The starting design was a nanobody modelled against a terminase gpP N-terminus-related DNA-binding protein from Actinomycetes, possibly a single domain of it.

Starting design: QVQLVETGGGLVQAGGSLRLSCAASGRSIRNLNIAWFRQAPGTEREFVALIKSDGTTAYADSVKGRFVISRDNDKNMAYLQMNSLKSEDTAIYYCGALKGSLTGTGNLGYLIAYWGQGTQVTVSS

Target: MNVSYSREQRREALKVYRRTGSVTKTILLLGYPGRWTLHKWIREAGKPVSKPKRAQRLTHYPFKTKLSAVEMFSKGARPGQIASQLGLRSPMSVYSWVERYRQEGEWGLMSRKERG

The two are predicted to dock like this:
Amino acid sequence: MNVSYSREQRREALKVYRRTGSVTKTILLLGYPGRWTLHKWIREAGKPVSKPKRAQRLTHYPFKTKLSAVEMFSKGARPGQIASQLGLRSPMSVYSWVERYRQEGEWGLMSRKERG
Amino acid sequence: QVQLVETGGGLVQAGGSLRLSCAASGRSIRNLNIAWFRQAPGTEREFVALIKSDGTTAYADSVKGRFVISRDNDKNMAYLQMNSLKSEDTAIYYCGALKGSLTGTGNLGYLIAYWGQGTQVTVSS
């Protein structure tokens, strides 16, 4: 069965993208579209998304916890399941760690102190 | 940064074989994991095969036993040998590279740091 997306689905995806500031978070929250399709829709929309507010405070987790989260994610676990299993305050941390991992690998999960 | 360029795509008859190449530049792939994905029109990009820096491999069930992924670190190349091709293998094939180490393939596409532009494979009846 070929997958096609309605104008309403595209509109909702772009709306969620504006709130998260992240393609990865958007796809994980909605379950659609694919990364390539969402990048295409963002380009076609022609406008920068609103800048997300700076994090007011982040719970600090050790490197091993963040790595476990990304490892569970790589095996197919959903961020909500990961947060529950690892005792995280919010699944939103998993989305952020996945993106940092994509960009920098394990290095992206280390704090300034842990980097040395 | 790593740039990836796929070559070797083309038109091939069902039952035939094709070898795709992924040429990397900008840095060595020796410490990177390399994966192939594919995308047919109107579908999402799907995992095909993975080769880790240590040489271990994983395959999607749909290609297991027919496709072989390999790497040549000295030439900065990865390859996908595709045998016993079927019409459902028709797609654009993409090579991707990951900066971190991996243990799963379920969400691998979200972890790819670098993608090539893709090469078309068309399998005719």

The nanobody sat mainly on its CDR3 loop (numbering is sequential along each chain). Its Gly106, Asn107, Tyr110 and Leu111 gathered around target Phe73 and Ser74, on a helix, while its Lys99 and Ser101 met the target stretch from Tyr101 to Glu106. Framework residues Glu44 and Arg45 touched target Gly34 and Trp36, respectively. All structures and effects on binding described here were computed predictions, not measurements.

## Mutant 1: positions 103 and 107

Serine in place of binder Thr103, with lysine in place of Asn107, scored far below the starting design, which remained the current lead. Thr103 had made no steady contact, but Asn107 had packed against target Phe73 and Ser74 and hydrogen-bonded to their backbone. No reliable pose emerged. Losing the short asparagine amide was a plausible cause, though untested alone.

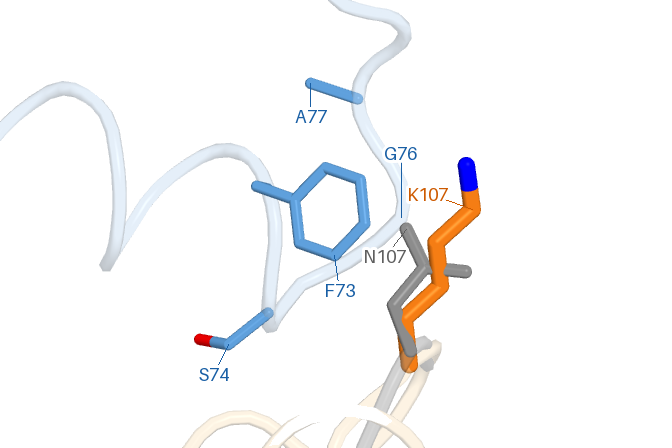
Lysine (orange) in place of binder Asn107 (gray), with target Phe73 and Ser74 (blue). Each close-up shows one of several predicted models, with close polar atoms joined by dashes; the description keeps to bonds found in a majority of the models.

## Mutant 2: position 100

With isoleucine in place of binder Gly100, the design scored far below the current lead. The glycine had only grazed target Tyr101, Gly105 and Glu106, and the mutant could not be placed with confidence. A branched side chain may have crowded this spot or strained the loop.

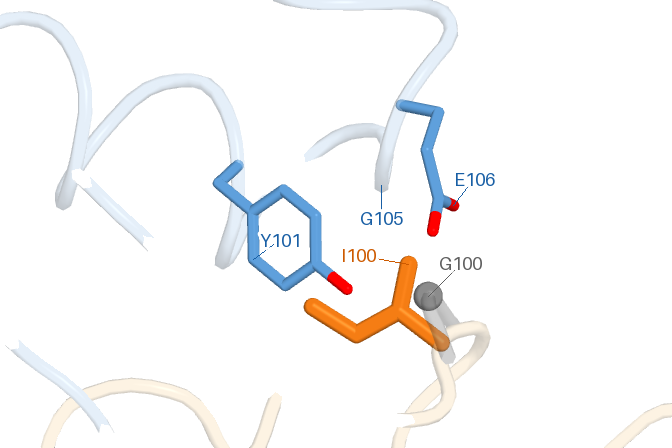
Isoleucine in place of binder Gly100, overlaid on the earlier pose near target Tyr101, Gly105 and Glu106.

## Mutant 3: position 100

Serine in place of binder Gly100 also scored far below the current lead, again without a dependable pose. Since a small polar residue fared like a larger hydrophobic one, the loop probably needed glycine's backbone freedom or its lack of a side chain.

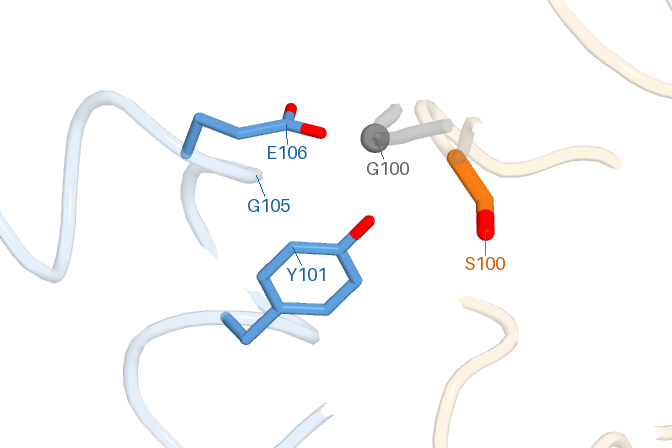
Serine in place of binder Gly100, overlaid on the earlier pose near target Tyr101, Gly105 and Glu106.

## Mutant 4: positions 104 and 106

Proline in place of binder Gly104 and asparagine in place of Gly106 together scored far below the current lead. Gly104 had brushed target Ser74 and Lys75, and Gly106 had bonded backbone to backbone with that serine. The mutant's placement was uncertain. Either mutation, particularly the rigid proline, could have distorted the loop.

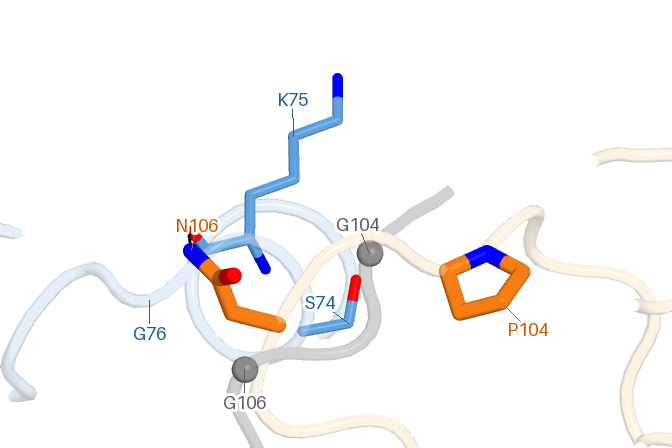
Proline and asparagine in place of binder Gly104 and Gly106, with target Ser74, Lys75 and Gly76.

## Mutant 5: position 110

Phenylalanine in place of binder Tyr110 scored about level with the current lead and was not kept. The pose shifted, but either ring rested on target Phe73, suggesting that the hydroxyl contributed little.

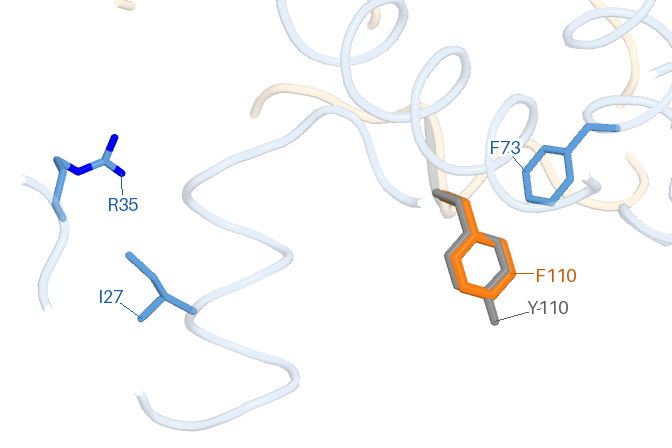
Phenylalanine in place of binder Tyr110, with target Ile27, Arg35 and Phe73.

## Mutant 6: positions 106 and 111

Tyrosine in place of binder Gly106, combined with phenylalanine in place of Leu111, scored above the current lead, and both were carried forward. Tyr106 kept the backbone bond to target Ser74 and added packing against target Lys75 and Gly76. Phe111 retained leucine's contacts with target Phe73, Ser74 and Tyr101 and also reached Val70 and Val98, apparently filling this largely hydrophobic patch more completely.

Elsewhere, binder Leu102 came against target Ser74, the binder Thr103 backbone bonded to target Glu71, and binder Tyr110 bonded to the backbone of target Leu28. Binder Ser101 lost its hydrogen bonds to target Glu106. Neither mutation could be credited alone.

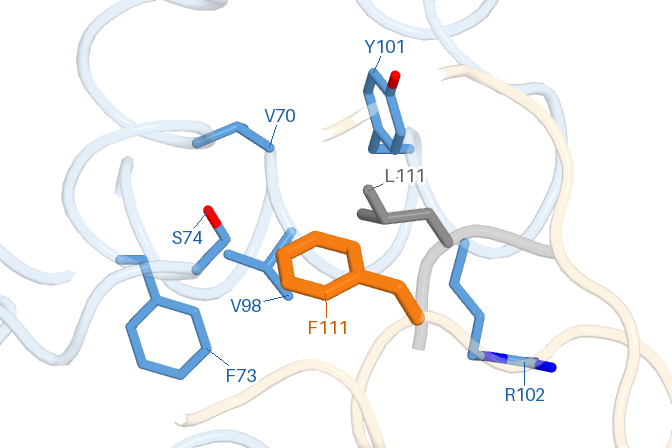
Phenylalanine in place of binder Leu111, with target Val70, Phe73, Ser74, Val98 and Tyr101.

## Mutant 7: position 99

The mutant with tyrosine in place of binder Lys99 scored above the current lead and replaced it. Tyrosine gave up lysine's hydrogen bond to the backbone of target Gln103 but still lay against Gln103 and Glu104. As the pose shifted, binder Ser101 regained a bond to target Glu106, and binder Tyr110 lost its bond to target Leu28. The gain may have come from the ring's flat packing surface or from this resettling.

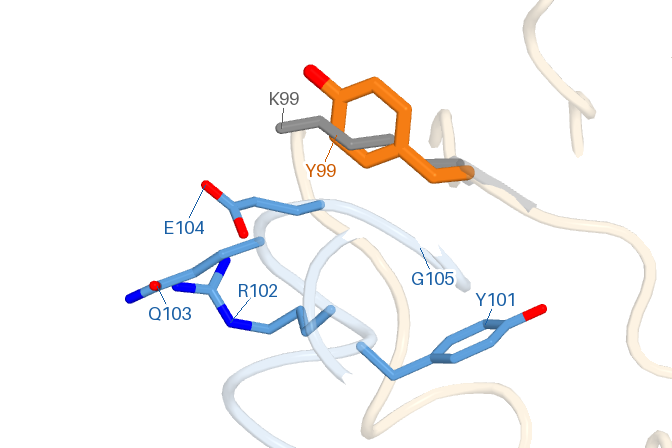
Tyrosine in place of binder Lys99, with target Gln103 and Glu104.

## Mutant 8: position 102

Isoleucine in place of binder Leu102 scored on a par with the current lead and was set aside. Leucine had touched target Val70, Glu71, Ser74 and Tyr101. Isoleucine kept only Ser74 and Tyr101, but a new hydrogen bond from its backbone to that tyrosine perhaps offset the lost packing.

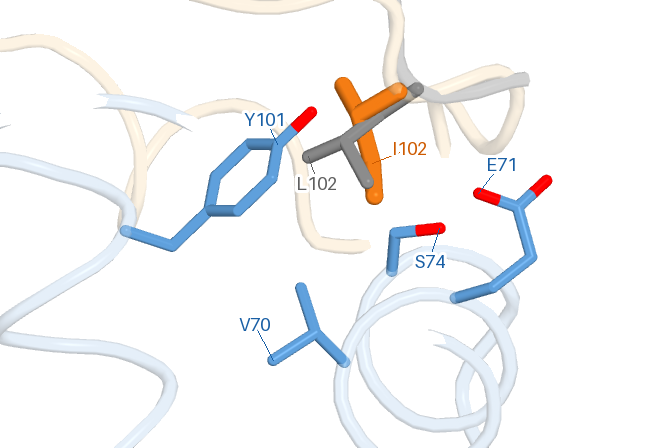
Isoleucine in place of binder Leu102, with target Val70, Glu71, Ser74 and Tyr101.

## Mutant 9: positions 111 and 113

With leucine in place of binder Phe111 and proline in place of Ala113, the design scored below the current lead. Leucine held target Phe73 and Ser74 but lost Val70, Val98 and Tyr101. Proline pressed on target Arg102, which alanine had scarcely reached, and binder Tyr99 gained contact with target Gly105. The pattern suggested that the ring at 111 mattered, although proline may have carried its own cost.

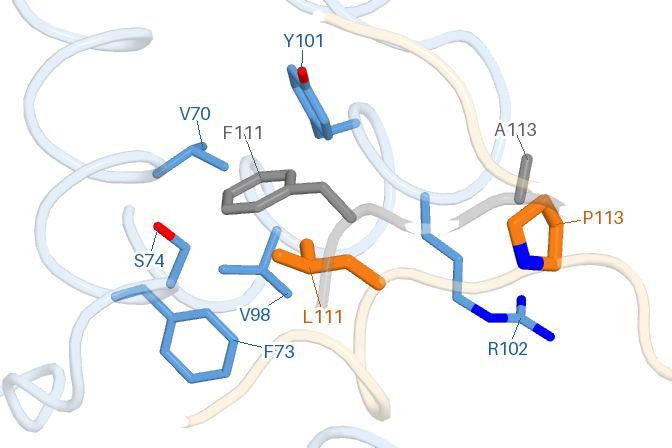
Leucine and proline in place of binder Phe111 and Ala113, with target Val70, Phe73, Val98 and Arg102.

## Mutant 10: positions 99 and 102

Proline in place of binder Tyr99, paired with phenylalanine in place of Leu102, scored far below the current lead. The original residues had packed on target Gln103 and Glu104 and around target Ser74, respectively. With no credible new pose, a constrained backbone at 99 and crowding at 102 both remained possible explanations.

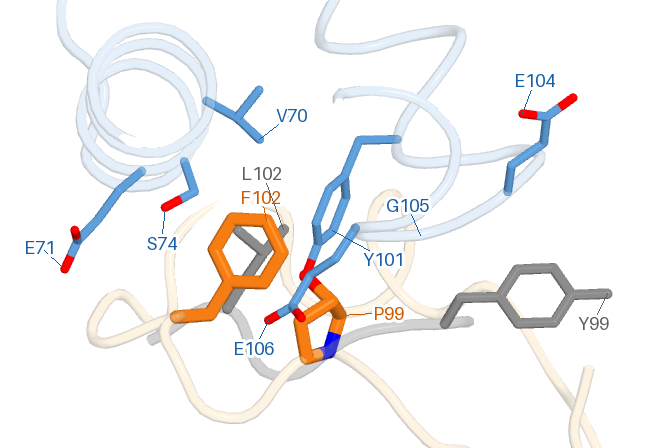
Proline and phenylalanine in place of binder Tyr99 and Leu102, with target Val70, Ser74, Tyr101 and Glu104.

## Mutant 11: positions 99 and 102

A design carrying tryptophan in place of binder Tyr99 and tyrosine in place of Leu102 scored far below the current lead. In a shifted pose, tryptophan left target Gln103, lay against Tyr101, Glu104 and Gly105, and formed hydrogen bonds with Tyr101 and Arg102. Binder Tyr102 touched target Phe73 and Ser74, giving up Val70, Glu71 and Tyr101.

Binder Thr103 traded its bonds to target Glu71 for a backbone bond to Ser74, and binder Tyr106 left target Lys75, although binder Ser101 gained packing. The larger rings may have displaced the loop at a cost that the new contacts could not repay.

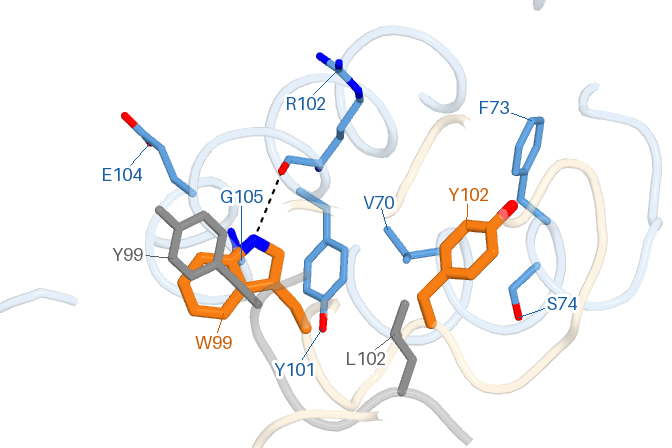
Tryptophan and tyrosine in place of binder Tyr99 and Leu102, with target Phe73, Ser74, Tyr101 and Glu104.

## Mutant 12: position 110

Tryptophan in place of binder Tyr110 scored about the same as the current lead and was not adopted. It stayed on target Phe73 and extended to Tyr95 and Val98. The contacts did not explain why this wider reach brought no gain.

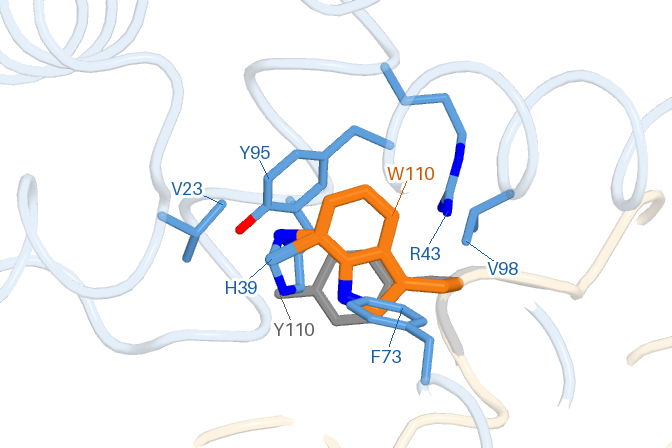
Tryptophan in place of binder Tyr110, with the earlier binder overlaid on the new pose near target Phe73, Tyr95 and Val98.

## Mutant 13: position 113

With arginine in place of binder Ala113, the mutant scored roughly even with the current lead, which stood. Alanine had only skimmed target Arg102, whereas arginine packed against it and against target Gln103, hydrogen-bonding to the latter. Repulsion between the neighbouring positive charges may have cancelled the benefit.

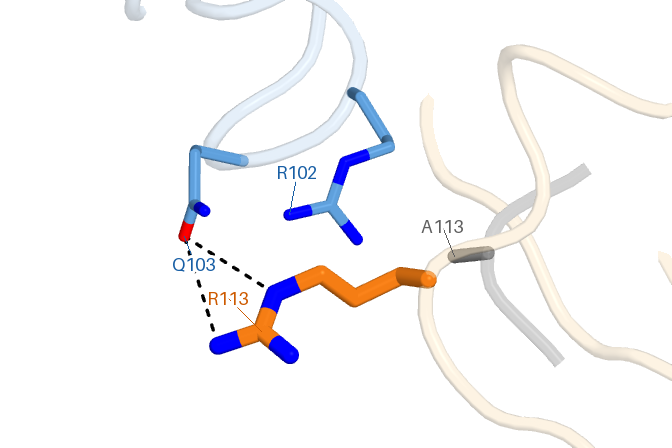
Arginine in place of binder Ala113, with target Arg102 and Gln103.

## Mutant 14: positions 99 and 103

Proline in place of binder Tyr99 and aspartate in place of Thr103 scored far below the current lead, with no trustworthy pose. Proline removed the ring that had lain on target Gln103 and Glu104. Threonine had hydrogen-bonded to target Glu71 and Lys75, so aspartate may have been repelled by that glutamate. The effects could not be separated.

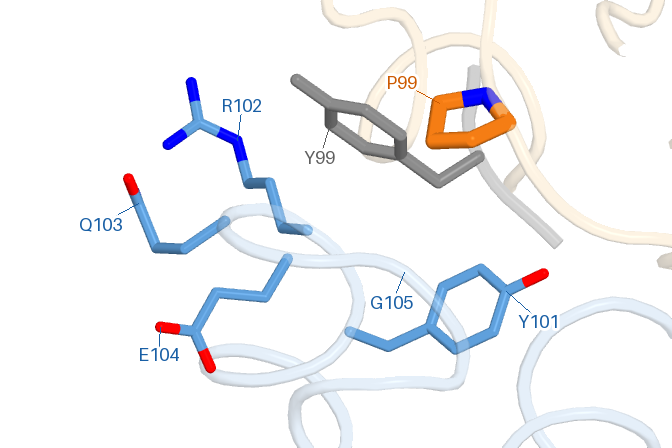
Proline in place of binder Tyr99, with target Gln103, Glu104 and Gly105.

## Mutant 15: positions 100 and 110

The combination of tyrosine in place of binder Gly100 and phenylalanine in place of Tyr110 scored far below the current lead. The new tyrosine leaned on target Tyr101, which glycine had only grazed, and phenylalanine stayed on target Phe73. However, the pose moved, binder Tyr99 left target Glu104, and binder Thr103 lost its backbone bond to target Glu71. The earlier single mutations pointed to glycine's loss as the likelier cause.

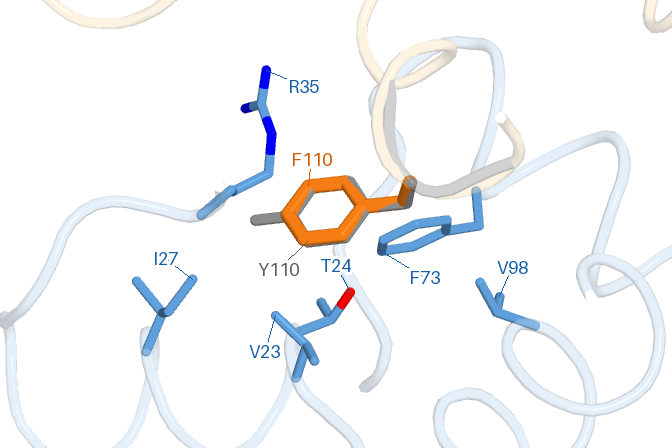
Phenylalanine in place of binder Tyr110, with the earlier binder overlaid on the new pose near target Ile27, Phe73 and Val98.

## Mutant 16: positions 102 and 111

Isoleucine in place of binder Leu102, alongside serine in place of Phe111, scored far below the current lead and yielded no convincing pose. Both original residues had packed against target Val70, Ser74 and Tyr101. Because isoleucine alone had been neutral, the likely fault was a small polar serine leaving the hydrophobic patch uncovered.

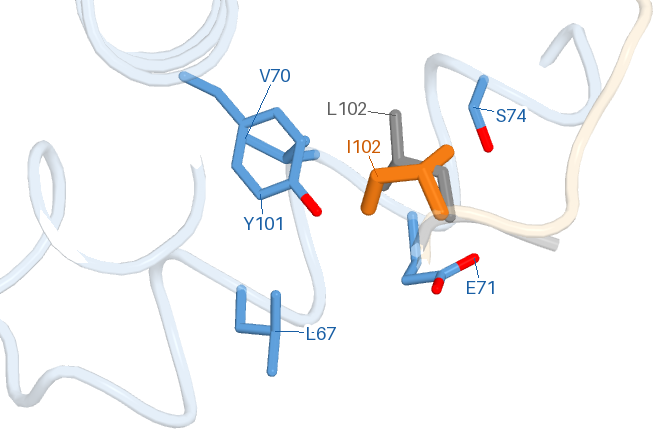
Isoleucine in place of binder Leu102, overlaid on the earlier pose near target Val70, Glu71, Ser74 and Tyr101.

## Mutant 17: positions 111 and 113

With glutamate in place of binder Phe111 and aspartate in place of Ala113, the design scored far below the current lead and could not be reliably positioned. Burying a charge where the ring had met target Val70, Phe73 and Val98 was probably costly. Any attraction between the aspartate and nearby target Arg102 did not compensate.

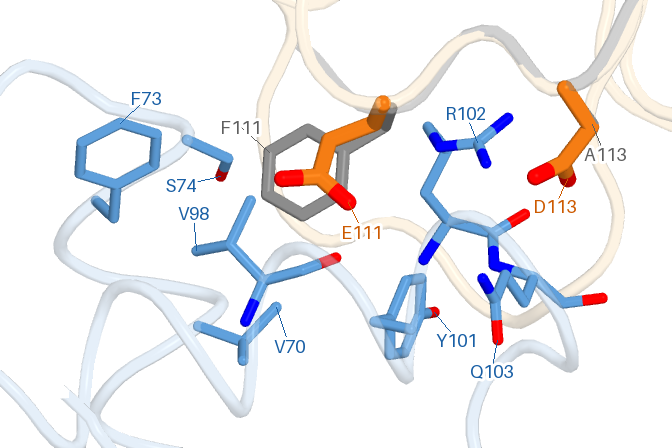
Glutamate and aspartate in place of binder Phe111 and Ala113, overlaid on the earlier pose near target Val70, Phe73, Val98 and Arg102.

## Mutant 18: positions 101 and 106

Threonine in place of binder Ser101 and tryptophan in place of Tyr106 scored far below the current lead. Threonine preserved the hydrogen bonds to target Tyr101 and Glu106, and tryptophan kept the contacts with target Ser74, Lys75 and Gly76. Binder Asn107 lost its packing on target Ser74, a change that hardly explained so large a drop.

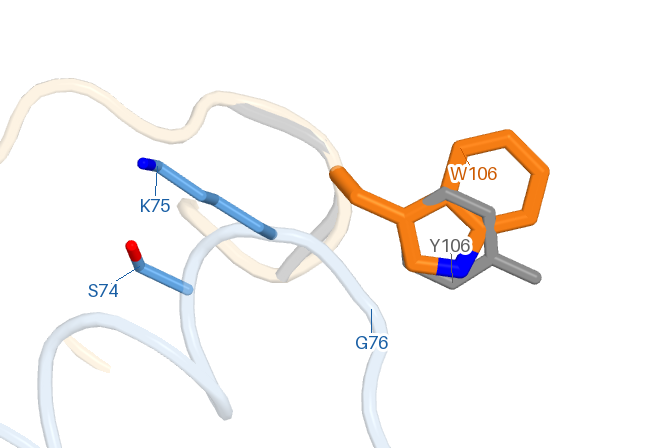
Tryptophan in place of binder Tyr106, with the earlier binder overlaid on the new pose near target Ser74, Lys75 and Gly76.

## Final design and target preferences

Mutant 7 was the best overall, with tyrosine in place of both Lys99 and Gly106 and phenylalanine in place of Leu111. It scored far above the starting design, and its interface was predicted with confidence.

Final design: QVQLVETGGGLVQAGGSLRLSCAASGRSIRNLNIAWFRQAPGTEREFVALIKSDGTTAYADSVKGRFVISRDNDKNMAYLQMNSLKSEDTAIYYCGALYGSLTGTYNLGYFIAYWGQGTQVTVSS

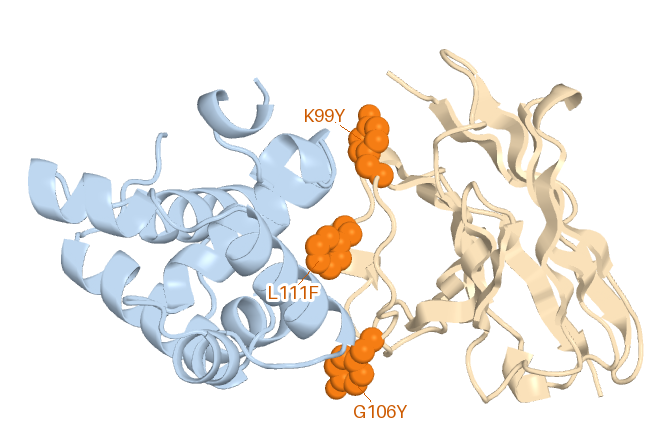
The final complex, with the target in pale blue, the binder in pale orange and the side chains changed from the start as orange spheres.

The predictions favored a CDR3 that spanned the target helices bearing Phe73 and Tyr101. On the binder, they favored phenylalanine at 111 for the hydrophobic patch, leucine or isoleucine at 102, and tyrosines at 99 and 106, although the contribution of 106 was never isolated. Position 110 accepted any aromatic ring tried. Small polar residues supplied hydrogen bonds: binder Ser101 to target Glu106, binder Thr103 to target Glu71 and Lys75, and binder Asn107 to the target backbone at Phe73 and Ser74.

The clearest change to avoid was replacing binder Gly100. In paired mutations, the predictions also disfavored polar or charged residues at 111, proline at 99 or 104, aromatic rings at 102, lysine at 107, and tryptophan at 99 or 106. Extra contacts alone did not improve predicted binding, which seemed to benefit from added packing only when the loop still sat well on both helices.